# Nanobody designs against FlaF

The target was the flagellar protein FlaF from Roseospira: MTPDDASRPTPPSTAEDDATALARVAVVLSSARESGDPVALDSALDLNLYLWVGIRTLVRRPDNALPPEVKDNLLHLSAYVARKCVHERATLDDADIGTLINANLQIAEGLLEGQLGAASAPV

The starting nanobody, numbered sequentially along its chain, was: QVQLQESGGGTVQPGGSLKLSCSAAPEPDFEILFMGWFRQAPGQEREFVAGIIFEGDITYYADSVKGRFTISRDNAMNAVYLQMNSVKAEDTAVYYCAALSLGGSGSLASLSLYWGQGTQVTVSS

Folding the sequences together gives this model.
Amino acid sequence: MTPDDASRPTPPSTAEDDATALARVAVVLSSARESGDPVALDSALDLNLYLWVGIRTLVRRPDNALPPEVKDNLLHLSAYVARKCVHERATLDDADIGTLINANLQIAEGLLEGQLGAASAPV
Amino acid sequence: QVQLQESGGGTVQPGGSLKLSCSAAPEPDFEILFMGWFRQAPGQEREFVAGIIFEGDITYYADSVKGRFTISRDNAMNAVYLQMNSVKAEDTAVYYCAALSLGGSGSLASLSLYWGQGTQVTVSS
Repeated sequence: MTPDDASRPTPPSTAEDDATALARVAVVLSSARESGDPVALDSALDLNLYLWVGIRTLVRRPDNALPPEVKDNLLHLSAYVARKCVHERATLDDADIGTLINANLQIAEGLLEGQLGAASAPV
Repeated sequence: QVQLQESGGGTVQPGGSLKLSCSAAPEPDFEILFMGWFRQAPGQEREFVAGIIFEGDITYYADSVKGRFTISRDNAMNAVYLQMNSVKAEDTAVYYCAALSLGGSGSLASLSLYWGQGTQVTVSS
């Protein structure tokens, strides 16, 4: 066994970066909702739309390793986000905003648990 | 980085038509995911006008322009067009092109929104 097998550093995970981006926008949405400031909410909804456009693009790349059922769920969620953040923005209620926040947090949690589960089988 | 170049602004009579263009020149590792148009009248906040998600060519319009404006793109190019028909005085504004891009890392943390310099549209009554 050669020495270089044991010492090579592991690169940072994109799952952690993606989970952080999701959690950050969930916090921005939550803060905007609590403030009651319509300008802050418009900005937060824009950020969330951009985030989910990014998710849709990454999920559809041929080299994306997520299971097919997870990809399908993410694509359906991205369509929901686009519908709420663009087409129905003027009629959003508090429950809709809560659903957007929870979707981001649940996906962020799933990314971290999958990464931590796979990576933490450490030895 | 993404560089944007707008053109087509000018003066138009109410009820008339005008076509805006925007081309994007992304640096090599950058992928454009969305392009759109925003506008800002003096003393007003910037507002979304129309946008297109490149994957699937999915278009969106603000209610104030729906049925009057059409966004399109050239599939061979990173360019979008805004056809403005039946223009009204309230359409007078500086129109900004915007592009959403993934950066070289390919992670969601690299998403950035880039803006053009703006082009003036004036609807003279």

All binding outcomes here were computed from structures that were themselves predicted, and nothing was measured.

## 1. Binder positions 33, 55 and 108

Introducing leucine 33 to glutamine, glutamate 55 to tyrosine and leucine 108 to valine decreased predicted affinity, and the starting nanobody remained the current lead. In CDR1, Leu33 had rested on target Val53 and Thr57. In CDR2, Glu55 had paired with target Arg56 and Arg60, while Leu108 in CDR3 had covered target Leu51, Gly54, Ile55 and Leu58. The variant could not be placed reliably, so lost charge pairing and reduced hydrophobic contact were only possible causes.

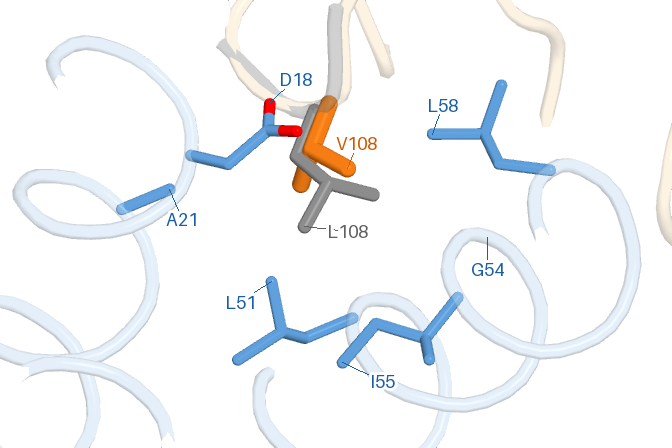
Leucine 108 to valine, overlaid on the earlier pose near target Asp18, Leu51, Ile55 and Leu58, with the old side chain gray, the new one orange and target residues blue. Here and below, any dashes link polar atoms that lie close in one sampled model; the description keeps to bonds found in a majority of the models.

## 2. Binder position 108

Leucine 108 to phenylalanine yielded a tighter predicted binder, which became the current lead. The ring kept the backbone hydrogen bond to target Asp18 and the contacts with Leu51, Ile55 and Leu58, giving up Gly54 but reaching Ala21 and Leu22. Binder Ala109 also gained a backbone hydrogen bond to Asp18. The larger side chain probably covered more of the hydrophobic surface presented by these target helices.

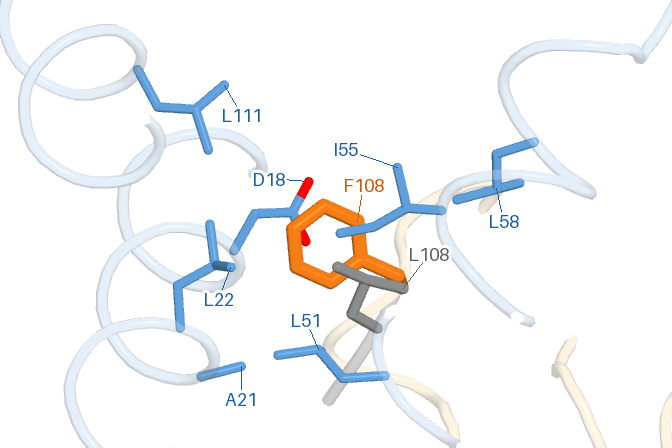
Leucine 108 to phenylalanine, with target Asp18, Ala21, Leu22, Leu51, Ile55 and Leu58.

## 3. Binder position 60

Tyrosine 60 to arginine, in CDR2, seemed to diminish predicted affinity sharply. The tyrosine had lain against target Leu49 and Val86. Arginine instead formed salt bridges with target Asp42 and Asp46, but came close to the positive Arg89. In this setting, the new charge pairs apparently did not repay the lost packing and possible repulsion.

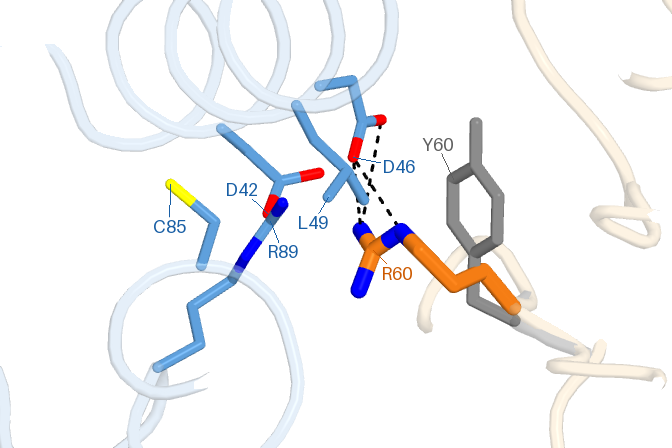
Tyrosine 60 to arginine, with the old binder overlaid on the new pose near target Asp42, Asp46, Leu49 and Arg89.

## 4. Binder positions 33, 53 and 113

Binding was evaluated for leucine 33 to phenylalanine, isoleucine 53 to glutamate and leucine 113 to alanine, which together hurt it in the prediction. Phe33 added target Gly54 to the leucine's contacts, and Glu53 in CDR2 traded packing on target Leu49 for a salt bridge with Arg56. In CDR3, Ala113 lost target Tyr50, while the unchanged Leu111 came away from target Leu51 and Gly54. The hydrophobic losses may have outweighed the gains.

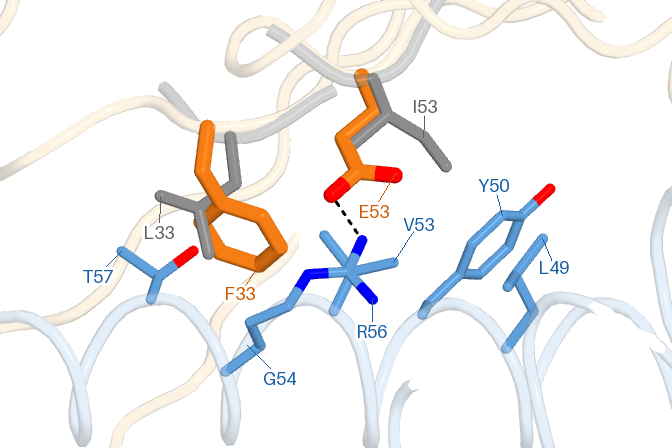
Leucine 33 to phenylalanine and isoleucine 53 to glutamate, with target Leu49, Val53, Gly54, Arg56 and Thr57.

## 5. Binder position 111

Introducing leucine 111 to serine greatly decreased predicted affinity and left no dependable model of the complex. The leucine had sat on target Leu51 and Gly54, a surface that a small polar side chain would cover poorly. The current lead, at least, appeared to rely on that contact.

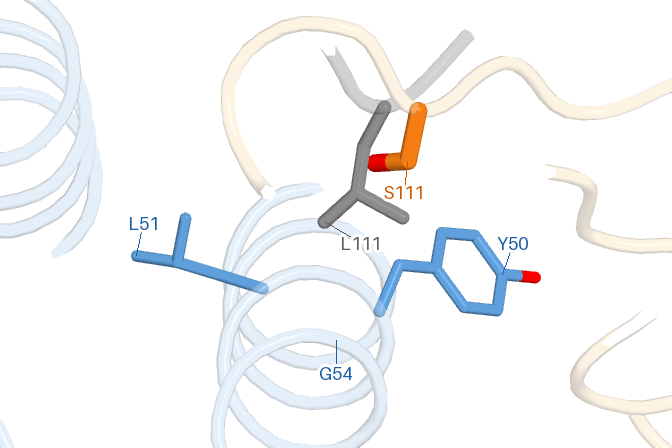
Leucine 111 to serine, with target Tyr50, Leu51 and Gly54.

## 6. Binder positions 33 and 60

Leucine 33 to phenylalanine with tyrosine 60 to arginine yielded a looser predicted binder. Arg60 again gave up target Leu49 and Val86, pairing with Asp46 near Arg89. Phe33 spread across target Val53, Gly54 and Thr57, and binder Ile58 picked up Val86. The setback was smaller than with arginine alone in design 3, suggesting that the phenylalanine partly compensated.

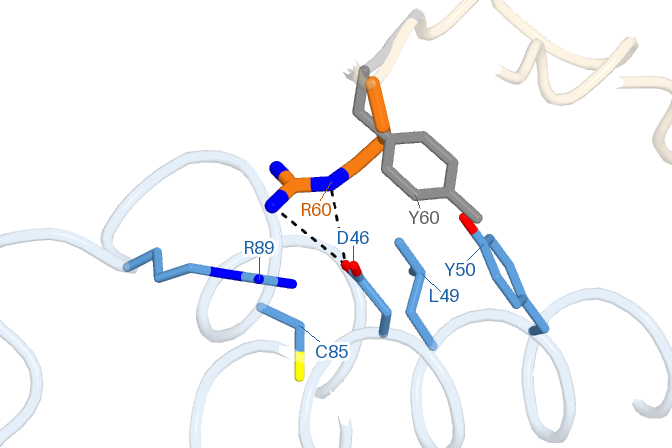
Tyrosine 60 to arginine, with the old binder overlaid on the new pose near target Asp46, Leu49, Tyr50 and Arg89.

## 7. Binder position 60

Tyrosine 60 to proline seemed to diminish affinity severely in the model. Proline still touched target Val86 but no longer reached Leu49. Its short ring offered neither tyrosine's broad surface nor a compensating charge, and it may also have strained the backbone.

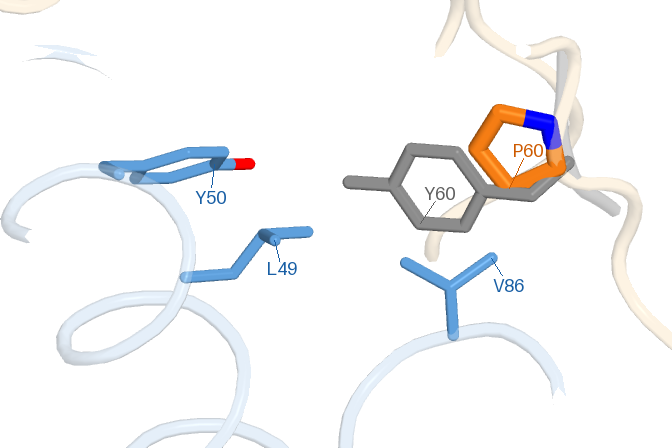
Tyrosine 60 to proline, with target Leu49, Tyr50 and Val86.

## 8. Binder positions 60, 108 and 113

Binding was evaluated for tyrosine 60 to arginine, phenylalanine 108 to valine and leucine 113 to alanine, which hurt it badly in the prediction. No trustworthy pose emerged. The original side chains had covered three sites on the target: Leu49 and Val86, the patch around Leu51, and Tyr50. Reducing hydrophobic surface at all three was plausibly too much.

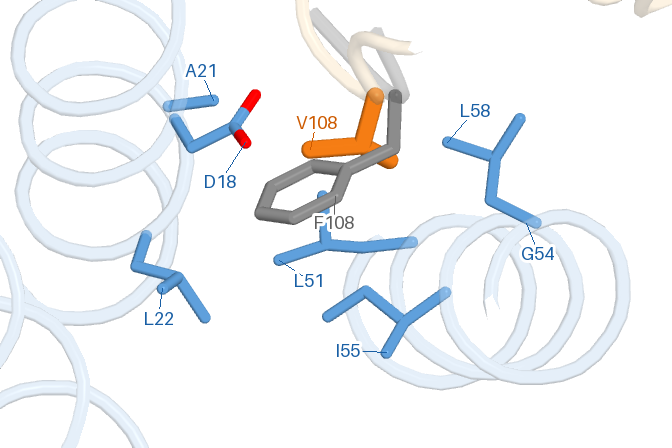
Phenylalanine 108 to valine, with target Asp18, Ala21, Leu22, Leu51, Ile55 and Leu58.

## 9. Binder positions 60, 108 and 111

Introducing tyrosine 60 to arginine, phenylalanine 108 to valine and leucine 111 to serine steeply decreased predicted affinity. Phe108 and Leu111 had both leaned on target Leu51, and both were shortened just as the tyrosine against Leu49 and Val86 was removed. With the pose unresolved, their separate effects could not be told apart.

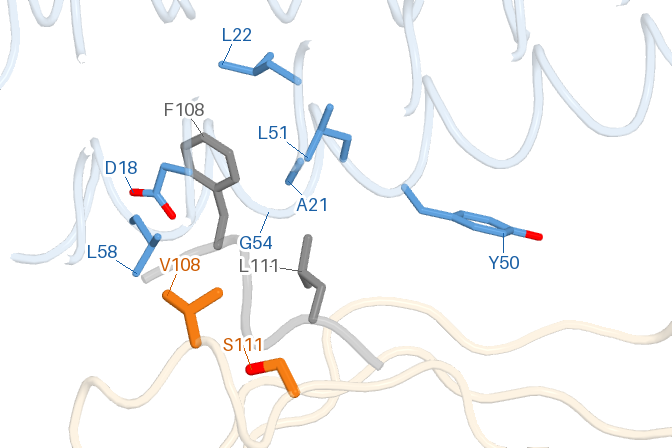
Phenylalanine 108 to valine and leucine 111 to serine, overlaid on the earlier pose near target Asp18, Leu22, Leu51 and Gly54.

## 10. Binder positions 53, 102 and 106

Isoleucine 53 to threonine, leucine 102 to tyrosine and glycine 106 to arginine yielded a far looser predicted binder with no settled orientation. Ile53 had contacted target Leu49 and Val53. In CDR3, Leu102 had nestled against target Thr57, Leu58 and Arg61, and Gly106 had only grazed Leu58. The bulkier replacements may have crowded this loop, with the new arginine also near target Arg61.

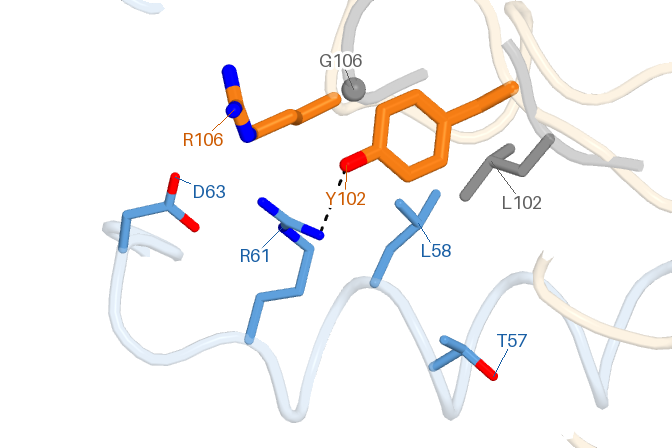
Leucine 102 to tyrosine and glycine 106 to arginine, with target Thr57, Leu58, Arg61 and Asp63.

## 11. Binder position 113

Leucine 113 to alanine seemed to diminish predicted affinity markedly, and the complex could not be modelled with confidence. The leucine had packed against target Tyr50, which a methyl group would struggle to reach. With the rest of the current lead unchanged, that contact evidently mattered.

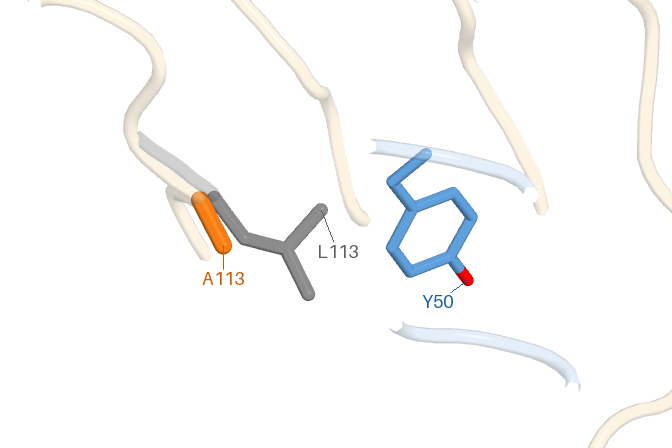
Leucine 113 to alanine, overlaid on the earlier pose beside target Tyr50.

## 12. Binder positions 60, 107 and 111

Binding was evaluated for tyrosine 60 to phenylalanine, serine 107 to glycine and leucine 111 to glycine, which hurt it heavily in the prediction and gave no reliable pose. Phenylalanine could in principle have kept the packing on target Leu49 and Val86. The glycines were likelier causes, since they removed Ser107's hydroxyl, beside its hydrogen-bond partner Asp18 on the target, and Leu111's cover of target Leu51 and Gly54. They may also have loosened CDR3.

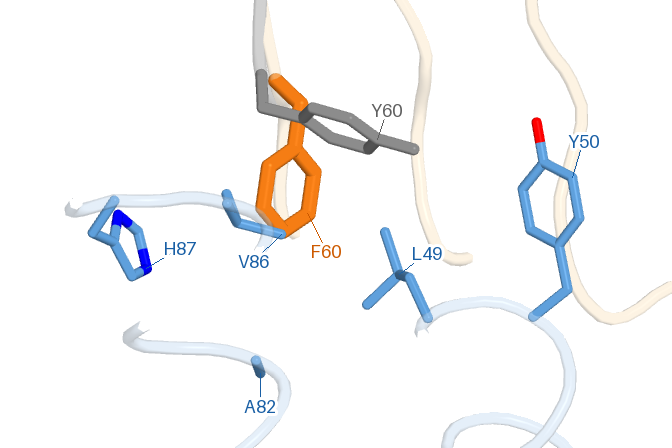
Tyrosine 60 to phenylalanine, overlaid on the earlier pose near target Leu49, Ala82, Val86 and His87.

## 13. Binder positions 53, 60 and 113

Introducing isoleucine 53 to glutamate, tyrosine 60 to arginine and leucine 113 to alanine increased predicted affinity, and this design became the current lead. Glu53 exchanged its hydrophobic contacts for a salt bridge with target Arg56, while binder Glu55 lost its own salt bridges. Binder Arg60 paired with target Asp46 and lay against Arg89 despite their like charges. Ala113 made no lasting contact, but binder Ile58 took over target Leu49 and Val86, and binder Phe34 reached Val53.

The arginine and alanine had each been very costly alone, so the gain belonged to the combination. Two complementary charges, with neighbours covering the vacated hydrophobic surface, may have allowed a different fit.

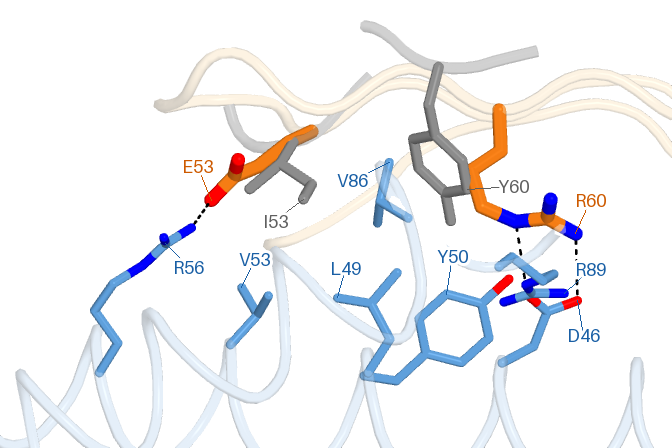
Tyrosine 60 to arginine and isoleucine 53 to glutamate, with target Asp46, Leu49, Val53, Arg56, Val86 and Arg89.

## 14. Binder positions 33, 108 and 111

Leucine 33 to phenylalanine, phenylalanine 108 to valine and leucine 111 to serine yielded a tighter predicted binder, which took over as the current lead. Phe33 again added target Gly54. Val108 gave up target Leu22 and Leu58 and gained Gly54, keeping Leu51, Ile55 and the backbone bond to Asp18. Leu111 had by then been touching only target Tyr50, and serine let go of it.

In CDR2, Glu53 gained packing on target Val53 and a second salt bridge, to target Arg60, with which Glu55 formed a backbone hydrogen bond. The same valine and serine had been part of the large loss in design 9. Perhaps a better anchored CDR1 and CDR2 made bulk in CDR3 dispensable.

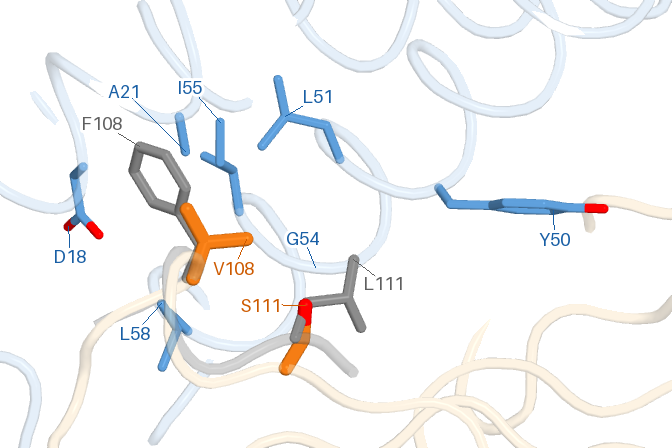
Phenylalanine 108 to valine and leucine 111 to serine, with target Asp18, Tyr50, Leu51, Gly54, Ile55 and Leu58.

## 15. Binder positions 30 and 104

Phenylalanine 30 to serine with glycine 104 to proline seemed to enhance predicted affinity, and both were carried into the current lead. Position 30 in CDR1 made no persistent contact either way, and Pro104 merely brushed target Arg61. Nearby, binder Gly103 gained a backbone hydrogen bond to Arg61, and Ser107 settled against target Thr14. Proline may have stiffened CDR3 in a useful shape, though neither substitution was tested alone.

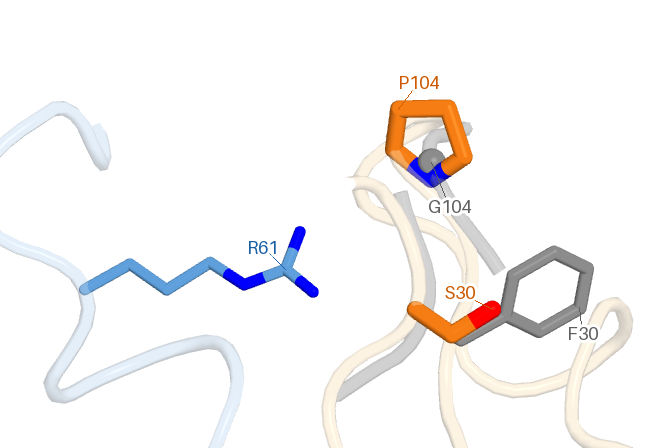
Glycine 104 to proline and phenylalanine 30 to serine, with target Arg61.

## 16. Binder positions 33, 60 and 108

Binding was evaluated for phenylalanine 33 to leucine, arginine 60 to tyrosine and valine 108 to leucine, which hurt it greatly in the prediction. These were the starting residues, yet no convincing pose was found. The design gave up Phe33's broad face on the target helix and binder Arg60's salt bridge to target Asp46, while enlarging the side chain against Leu51 and Ile55. The remodelled interface had apparently come to depend on at least one of the replaced residues.

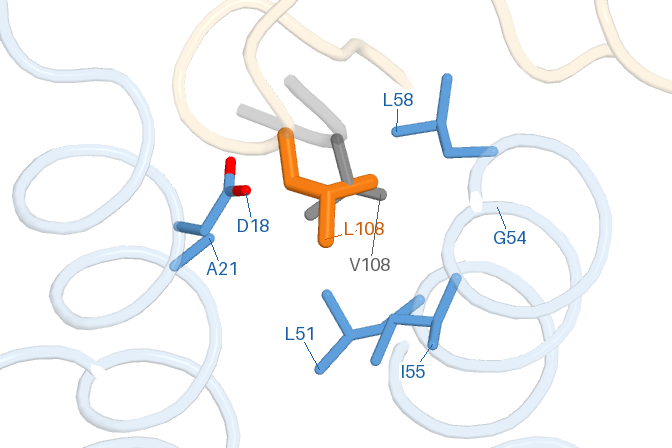
Valine 108 to leucine, with target Asp18, Leu51, Gly54, Ile55 and Leu58.

## 17. Binder positions 57, 103 and 108

Introducing aspartate 57 to glutamate, glycine 103 to arginine and valine 108 to lysine sharply decreased predicted affinity, leaving the pose uncertain. Asp57 in CDR2 had paired with target Arg56, and glutamate kept the charge but lengthened the side chain. The other substitutions looked harsher, putting one positive charge where Gly103 had bonded to target Arg61 and another where Val108 had covered Leu51 and Ile55.

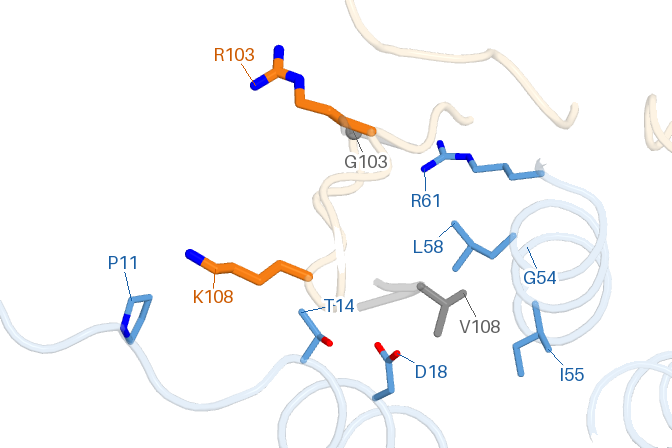
Valine 108 to lysine and glycine 103 to arginine, overlaid on the earlier pose near target Asp18, Ile55, Leu58 and Arg61.

## 18. Binder positions 60, 103 and 108

Arginine 60 to lysine, glycine 103 to isoleucine and valine 108 to threonine yielded a much looser predicted binder that could not be positioned reliably. Lysine lacked the flat guanidinium group of the arginine that had lain against target Asp46, Val86 and Arg89. Isoleucine may have distorted the backbone bonded to target Arg61, and threonine brought a hydroxyl to the hydrophobic site at Leu51 and Ile55. Any of these could have contributed.

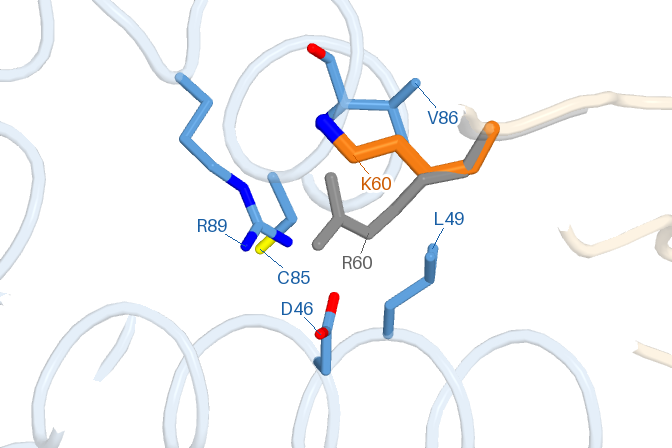
Arginine 60 to lysine, overlaid on the earlier pose near target Asp46, Val86 and Arg89.

## The resulting nanobody and what FlaF favors

Design 15 was the best overall, with a confidently modelled interface and far better predicted binding than the start. It carried Ser30, Phe33, Glu53, Arg60, Pro104, Val108, Ser111 and Ala113.

Its sequence was: QVQLQESGGGTVQPGGSLKLSCSAAPEPDSEIFFMGWFRQAPGQEREFVAGIEFEGDITRYADSVKGRFTISRDNAMNAVYLQMNSVKAEDTAVYYCAALSLGPSGSVASSSAYWGQGTQVTVSS

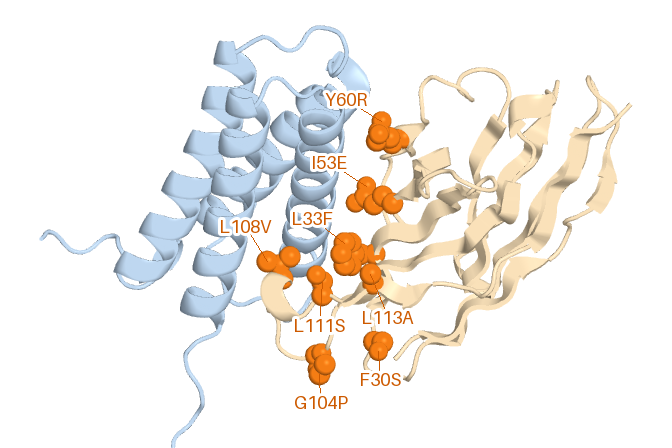
The whole final complex, with the target pale blue, the binder pale orange and side chains that differ from the start as orange spheres.

The predictions favored hydrophobic cover along the target helix from Tyr50 to Leu58, supplied by binder Phe33, Phe34, Leu100, Leu102 and Val108. Position 108 appeared to need a nonpolar side chain, with its size depending on the surrounding residues. Around this core, they favored acidic residues at binder positions 53, 57 and 31, facing target Arg56, Arg60 and Arg61, and arginine at binder position 60, facing Asp46. CDR3 was held by hydrogen bonds from residues 107 to 109 to target Asp18, and from Gly103, beside Pro104, to target Arg61.

The predictions disfavored proline at binder position 60, and combinations that put bulk on Gly103 or Gly106 or a polar side chain at 108. Installing Arg60 or trimming Leu111 or Leu113 was also costly when done alone, and was favored only in designs that also carried Glu53 and the accompanying changes in packing.